# Fitting a nanobody to a DUF370 domain

A surface that mixes exposed hydrocarbon with charges and open backbone poses a chemical problem: a binder must cover the nonpolar groups without stranding the polar ones. The DUF370 domain-containing protein from Natranaerobius presents such a site, assembled from helices, strands and loops.

Target sequence: MFVHIGDNIVLPIKEIVGIFDISVLEDKATRDFLKISEEEGFVKNNKYDNRERSFVLTGQNIYFSPITSVTLKKRIEKIYNQQDGDLFEQEEEDEIDNT

Starting nanobody (VHH): QVQLQESGGGLVQAGGSLRLSCAASGRNFRTIIMGWFRQAPGKEREFVAAVWLLGSRTYNADSVKGRFTISRDNAKNTVSLQMNSLKPEDTAVYYCAALVILPGEDKLKSYWGQGTQVTVSS

Computed backbone of the complex, before any changes:
Amino acid sequence: MFVHIGDNIVLPIKEIVGIFDISVLEDKATRDFLKISEEEGFVKNNKYDNRERSFVLTGQNIYFSPITSVTLKKRIEKIYNQQDGDLFEQEEEDEIDNT
Amino acid sequence: QVQLQESGGGLVQAGGSLRLSCAASGRNFRTIIMGWFRQAPGKEREFVAAVWLLGSRTYNADSVKGRFTISRDNAKNTVSLQMNSLKPEDTAVYYCAALVILPGEDKLKSYWGQGTQVTVSS
Repeated sequence: MFVHIGDNIVLPIKEIVGIFDISVLEDKATRDFLKISEEEGFVKNNKYDNRERSFVLTGQNIYFSPITSVTLKKRIEKIYNQQDGDLFEQEEEDEIDNT
Repeated sequence: QVQLQESGGGLVQAGGSLRLSCAASGRNFRTIIMGWFRQAPGKEREFVAAVWLLGSRTYNADSVKGRFTISRDNAKNTVSLQMNSLKPEDTAVYYCAALVILPGEDKLKSYWGQGTQVTVSS
């Protein structure tokens, strides 16, 4: 399963460790660590044009995204729900709510 | 709340070796990066070495490359800094630092140890 994070970047969902709002960079220590990661080539999309709204952390890399962390998390939830929903929605649509 | 504890500092003669250790402890956290910074009197704190704990990639500052090796402990949230061929200019307080995910807060946070003194005599 894959999610599109903007800027023509598609990531395997299973490799995503976390998705964070860009505001975490307000913390100096976090900035210092992420700056080291950028200088070491851990950042894979380094076109910084003030459009960044979130960053996506994987096991090996950091990706900046123009899409908010809330929206990315919703996309991932929707992808899981559509895959499970194809199986469970058919069963749920055929089954009576037992509440 | 993550706590970082350094150990292994001390006094050593030039050309000698020391091994620093740092352990992260706490509840409900995932460590992403751990590393070492140092600060000599009257100087700005500078980066020394780091490891990506989600992978196995390590990084050393140019000033210590070839002399210092950071490694992770397989059994713990612990990293070690092996410092070889020590020079008087390596004299500093060495701080462990970590970038951590707190799943309950959905946030990244950084934590710092209290520091351990390394003194390299001529």

Residues are numbered sequentially along each chain, not by an antibody scheme. All structures and binding effects described here are computed, not measured. Each variant is built on and compared with the template, the best design up to that point.

## The CDRs and the target's phenylalanines

Variant 1 combines R57S in CDR2 with S110A in CDR3 and is predicted to bind much more tightly. Binder Ser110 donates or accepts a hydrogen bond with target Asp27, whereas Ala110 packs against target Thr30 and Phe33 and bonds to Thr30 through its backbone. Asp27 now forms a salt bridge with binder Lys109. Shortening binder Arg57 gives up contact with target Phe42 and a hydrogen bond to the Gln60 backbone, which binder Tyr59 takes over. Polar partners may be better matched, though neither substitution can be credited alone. Both enter the template.

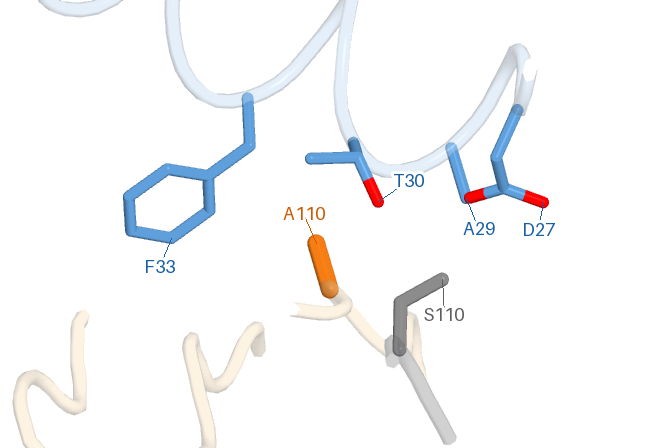
S110A beside target Asp27, Ala29, Thr30 and Phe33, with the old side chain gray, the new one orange and target residues blue. Throughout, dashed lines are the polar contacts of just the one model drawn; only those that persist from model to model count as bonds in the text.

Variant 2 carries W52I, A97N, I101T and K107R, and is predicted to be strongly deleterious. No reliable pose emerges, so only the old contacts offer clues. Trp52 in CDR2 spreads across target Phe42, Leu57 and Gly59 through Ile62, an area isoleucine probably cannot cover. In CDR3, Ala97 and Ile101 touch target Phe33 and Phe20, rings that offer little to polar replacements.

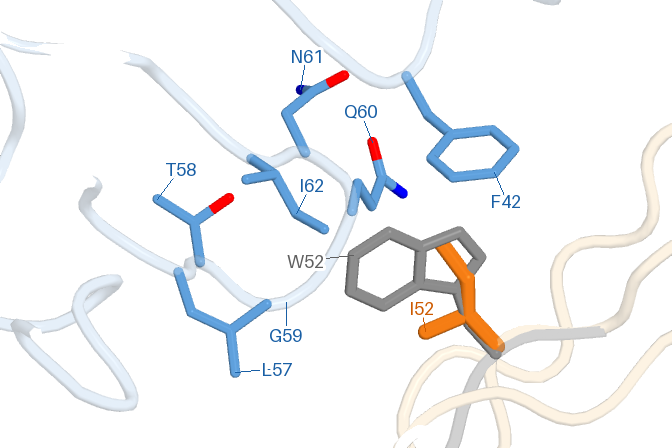
W52I laid onto the template's pose, with target Phe42 and Leu57 through Ile62.

With I32F, Y59F, L99F and I101P, variant 3 is predicted to bind far more weakly, and its placement is uncertain. Binder Ile32 in CDR1 and Leu99 in CDR3 normally rest on target Leu57 and Phe33, where rigid rings may not fit. Binder Phe59 also lacks tyrosine's hydrogen-bonding hydroxyl, and proline constrains CDR3.

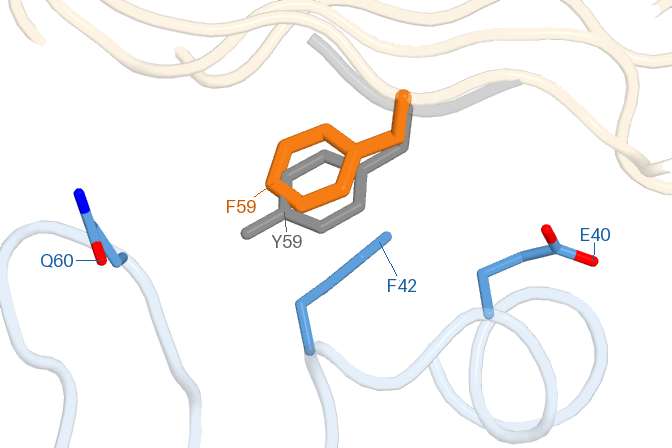
Y59F superimposed on the template's pose, near target Glu40, Phe42 and Gln60.

The set I33Y, Y59Q, D106Y and A110T in variant 4 is predicted to destabilize the complex severely. The model finds no dependable arrangement. Binder Ile33 and Ala110 both lie against target Phe33, so enlarging them could cause crowding. The variant also removes the binder's Tyr59 ring and the charge with which its Asp106 pairs with target Lys73.

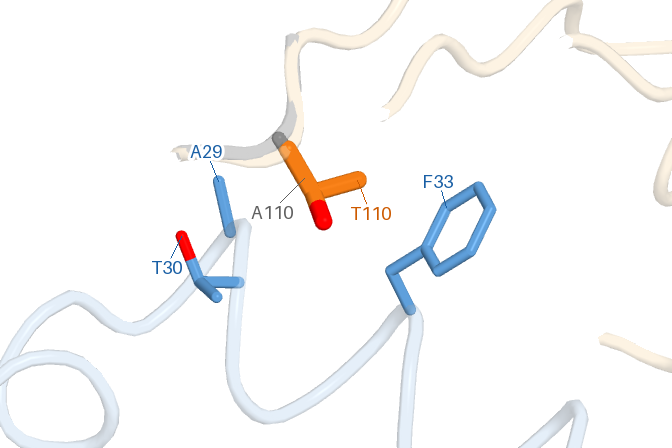
A110T placed on the template's pose, beside target Ala29, Thr30 and Phe33.

Variant 5 pairs Y59G with L108T, and its predicted binding is much weaker. Binder Gly59 only grazes target Phe42 and loses the bond to the Gln60 backbone. Thr108 in CDR3 still reaches target Phe20 and Phe55, but offers less hydrocarbon than leucine. Binder Trp52 gains a hydrogen bond to the target Thr58 backbone, while the Lys109 salt bridge disappears. Reduced coverage of the target's rings is a plausible cause.

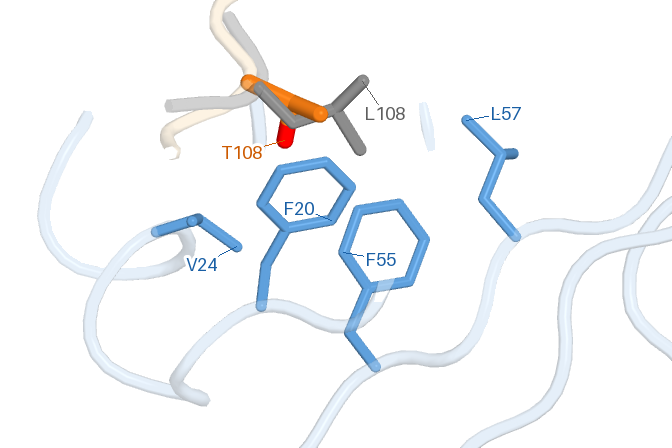
L108T with target Phe20, Val24, Phe55 and Leu57.

## The target's 58–61 loop and neighboring surfaces

G55T, alone in variant 6, is predicted to be beneficial. Gly55 in CDR2 makes no steady contact, but threonine packs against target Gly59 and Gln60 and hydrogen-bonds to the Gly59 backbone. A short side chain bearing both a methyl and a hydroxyl appears well suited to this exposed loop. Framework Phe47 also picks up contact with target Ser37. Thr55 joins the template.

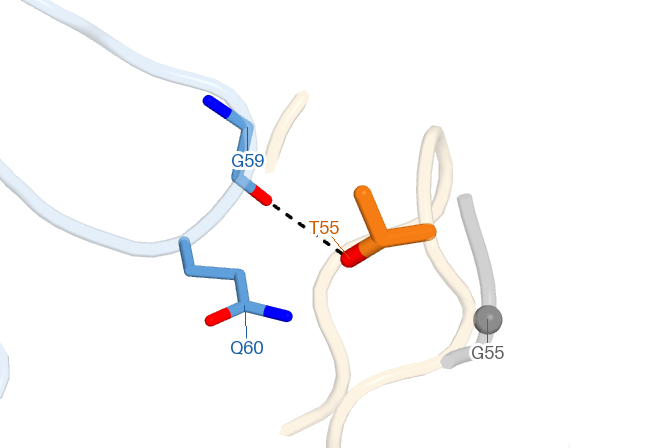
G55T beside target Gly59 and Gln60, with the old binder laid onto the new pose.

Variant 7, containing T55S and L99Y, is predicted to bind much more weakly. Its pose is unresolved. Serine keeps the hydroxyl of binder Thr55 but drops the methyl. Because earlier templates dock even with glycine there, the likelier difficulty is binder Tyr99, a bulky ring where leucine meets target Phe33.

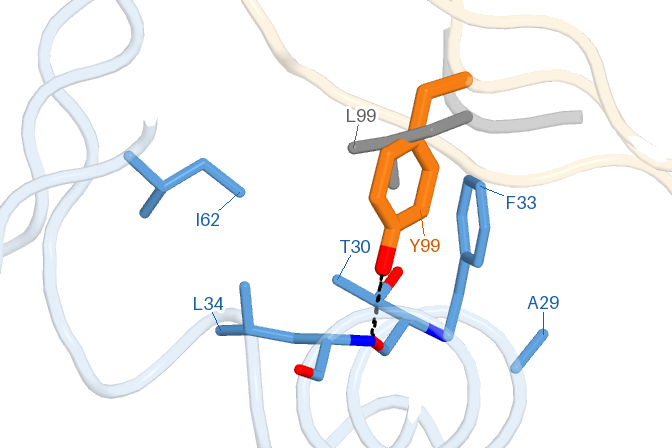
L99Y among target Ala29, Thr30, Phe33, Leu34 and Ile62.

Together, W52H, D106R, K107V and L108W are predicted to be highly deleterious in variant 8. No trustworthy structure results. Histidine is smaller and more polar than binder Trp52, which in this template both covers the target loop and bonds to its Gln60 backbone. Binder Arg106 could repel target Lys73, and Trp108 may crowd target Phe20.

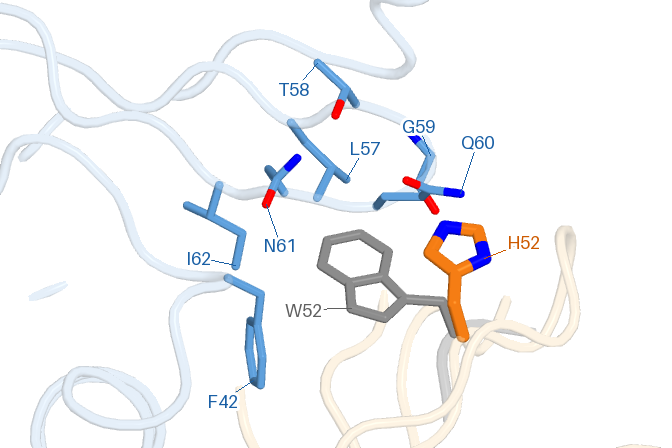
W52H overlaid on the template's pose, with target Phe42 and Leu57 through Ile62.

Variant 9 introduces I101P and E105Q into CDR3 and is predicted to destabilize the complex greatly. Proline loses the contact that binder Ile101 makes with target Phe20, while binder position 105 has no steady partner before or after. Binder Asp62 also comes close to the like-charged target Glu40. Lost packing and repulsion may outweigh new contacts from binder Leu54 to target Val17 and from binder Tyr59 to target Asn61.

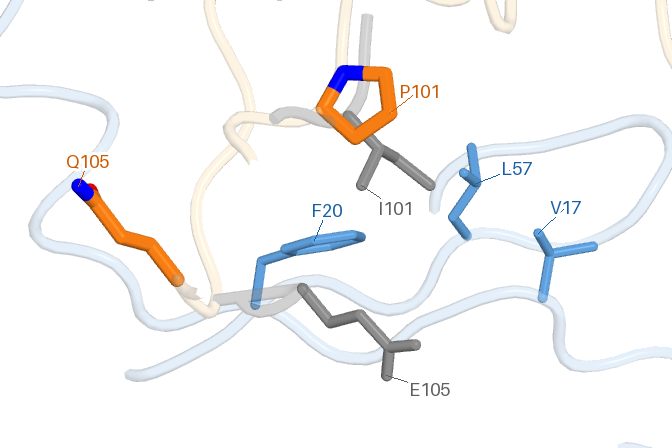
I101P and E105Q, shown with target Val17, Phe20 and Leu57.

For variant 10, with W52S, A97D, D106M and K107M, far weaker binding is predicted. The docking is unreliable, but the chemistry suggests several costs. Serine would uncover much of the surface beneath binder Trp52, aspartate would put a charge against target Phe33, and binder Met106 cannot form a salt bridge with target Lys73.

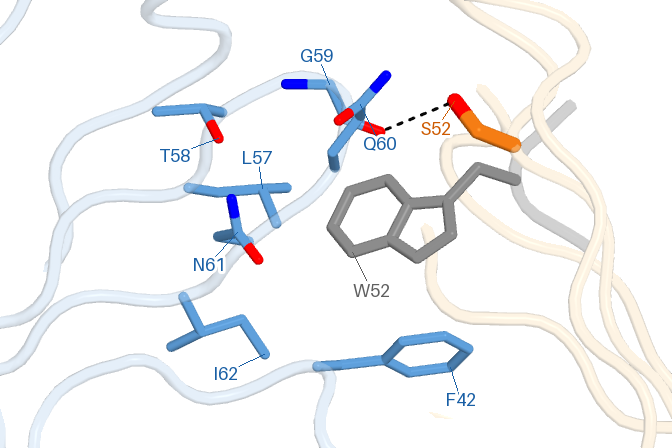
W52S with target Phe42 and Leu57 through Ile62.

Variant 11 places T55D and Y59R in CDR2 and is predicted to bind more weakly. Binder Arg59 preserves tyrosine's contacts with target Phe42 and the Gln60 backbone, and adds a hydrogen bond to Asn61. Binder Asp55 bonds to target Gln60 but gives up threonine's packing and its bond to the Gly59 backbone. The new bonds may not repay the cost of stripping water from charged groups.

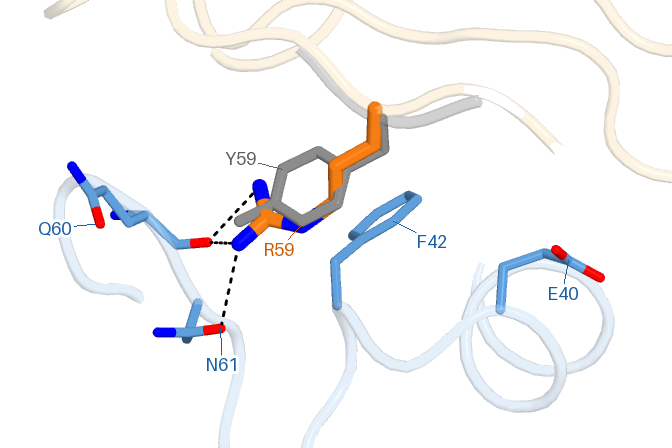
Y59R beside target Glu40, Phe42, Gln60 and Asn61.

Variant 12 combines W52F, P103L, G104L and K107E, and is predicted to stabilize the complex. Binder Phe52 still lies on target Phe42, Gly59, Gln60 and Asn61, but loses tryptophan's hydrogen bond and its reach to Leu57 and Ile62. In CDR3, positions 103 and 104 make no steady contact before or after, and Glu107 only brushes target Phe20 and Val24. These contacts do not explain the gain. All four substitutions pass into the template.

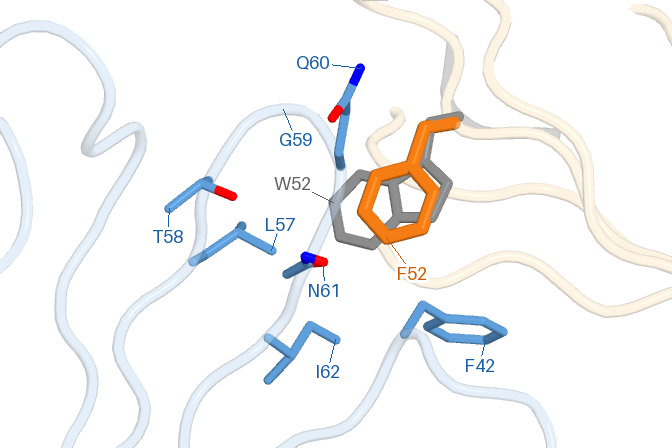
W52F with target Phe42 and Leu57 through Ile62.

The substitutions I32M, F52T, T55Q and S57Q in variant 13 are predicted to be deleterious. Binder Met32 keeps target Leu57 and adds Val17, while binder Gln57, like serine, hardly touches the target. Binder Gln55 retains packing on the loop but bonds to target Gln60 in place of Gly59. Binder Thr52 bonds to the Gly59 backbone yet loses target Phe42 and Asn61, suggesting that a hydrogen bond is a poor exchange for the ring's coverage.

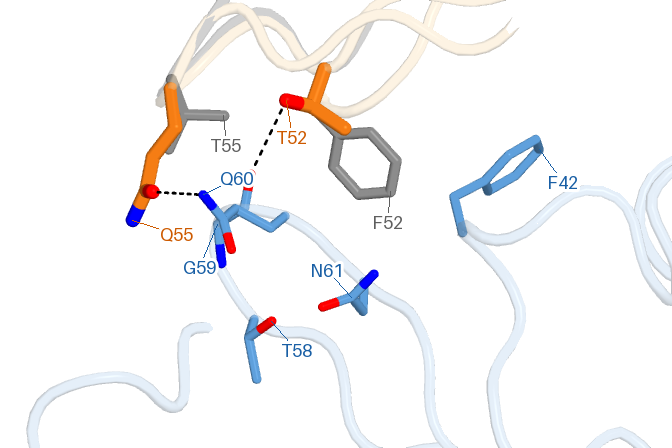
F52T and T55Q against target Phe42 and Thr58 through Asn61.

## CDR3, the target helix and the Phe42 patch

Weaker binding is predicted for variant 14, which carries I101N and K109P. Binder Asn101 still touches target Phe20, but sets a polar amide where isoleucine offered hydrocarbon. Binder Pro109 merely skims target Thr30 and cannot replace lysine's salt bridge to Asp27. Either change could account for the decline.

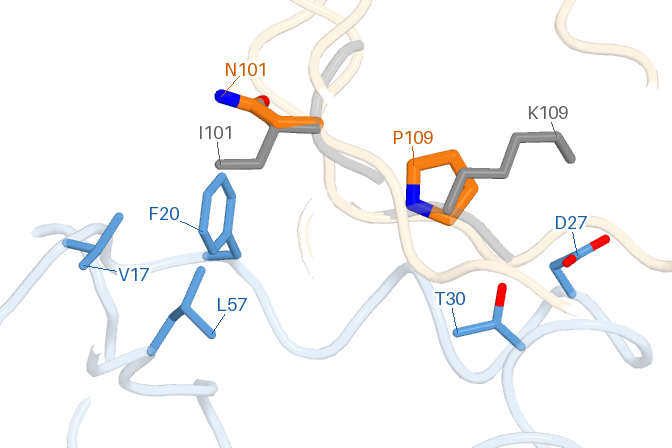
I101N and K109P with target Val17, Phe20, Asp27, Thr30 and Leu57.

A110L, the sole substitution in variant 15, is predicted to be strongly destabilizing. Leucine packs on target Ala29 and Phe33, but alanine's packing and backbone hydrogen bond to Thr30 are lost, and the pose shifts. Framework Phe37 and Arg45 leave target Ile36, and binder Ile33 leaves target Phe42, although the framework finds other helix contacts. The space beside the helix appears too small for leucine.

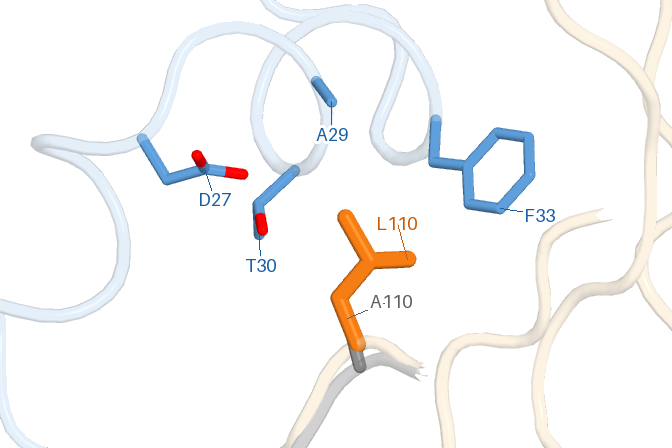
A110L beside target Asp27, Ala29, Thr30 and Phe33, with the old binder laid onto the new pose.

Variant 16, with Y59G and A97G, is predicted to bind more weakly. Binder Gly59 again loses the bond to the target Gln60 backbone and most contact with Phe42. Binder Gly97 scarcely reaches target Phe33, against which alanine's methyl had packed. Both truncations probably leave gaps beside aromatic rings.

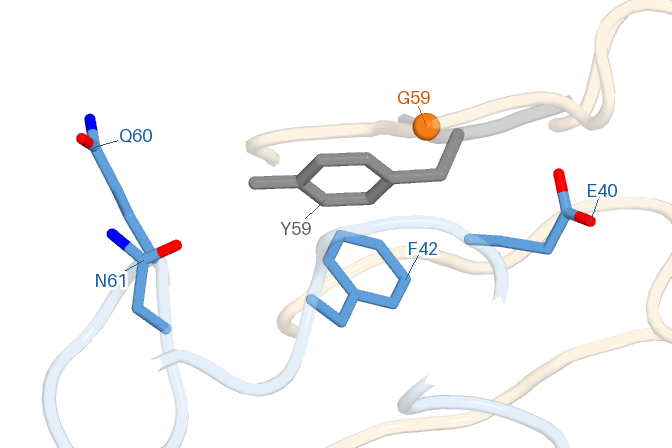
Y59G near target Glu40, Phe42, Gln60 and Asn61.

In variant 17, Y59F and L108I are predicted to be deleterious. Nonpolar contact broadens: binder Phe59 touches target Gly41 as well as Phe42, and binder Ile108 adds target Val24 and Phe55 to Phe20. However, tyrosine's bond to the target Gln60 backbone is gone, binder Lys109 loses its salt bridge, and binder Asp62 approaches target Glu40. The extra packing apparently fails to offset these polar costs.

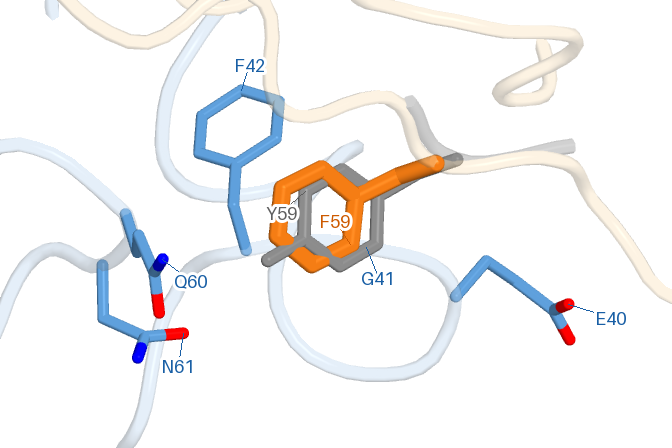
Y59F with target Glu40, Gly41, Phe42, Gln60 and Asn61.

## The assembled interface

Variant 12 is the best design overall. It carries W52F, G55T, R57S, P103L, G104L, K107E and S110A, has a confidently modelled interface, and is predicted to bind much more tightly than the starting nanobody.

Final sequence: QVQLQESGGGLVQAGGSLRLSCAASGRNFRTIIMGWFRQAPGKEREFVAAVFLLTSSTYNADSVKGRFTISRDNAKNTVSLQMNSLKPEDTAVYYCAALVILLLEDELKAYWGQGTQVTVSS

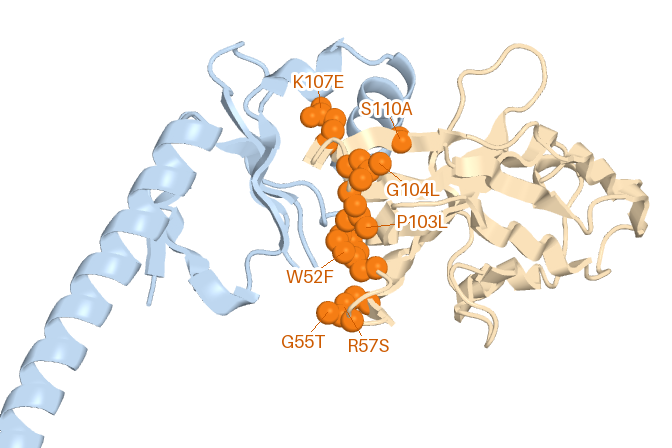
The final complex, with the target pale blue, the binder pale orange and side chains that differ from the start as orange spheres.

The predictions favor compact nonpolar side chains around target Phe33, supplied by binder Ile33, Ala97, Leu99 and Ala110. Framework Phe37, Arg45 and Trp112 cover more of the same helix. Binder Ile101 and Leu108 provide aliphatic contact with target Phe20, and binder Ile32 does so with target Leu57.

At target Phe42 and the 58–61 loop, the preferred binder residues are phenylalanine or tryptophan at 52, threonine at 55 and tyrosine at 59, combining packing with hydrogen bonds to exposed backbone. Binder Lys109 complements target Asp27.

The predictions disfavor bulk at binder positions 99 and 110, polar or truncated side chains against the target's phenylalanines, proline at binder 101, and acidic groups near target Glu40. Only the benefit of Thr55 and the cost of Leu110 rest on single substitutions; the other preferences are inferred from modelled contacts and from substitutions made together.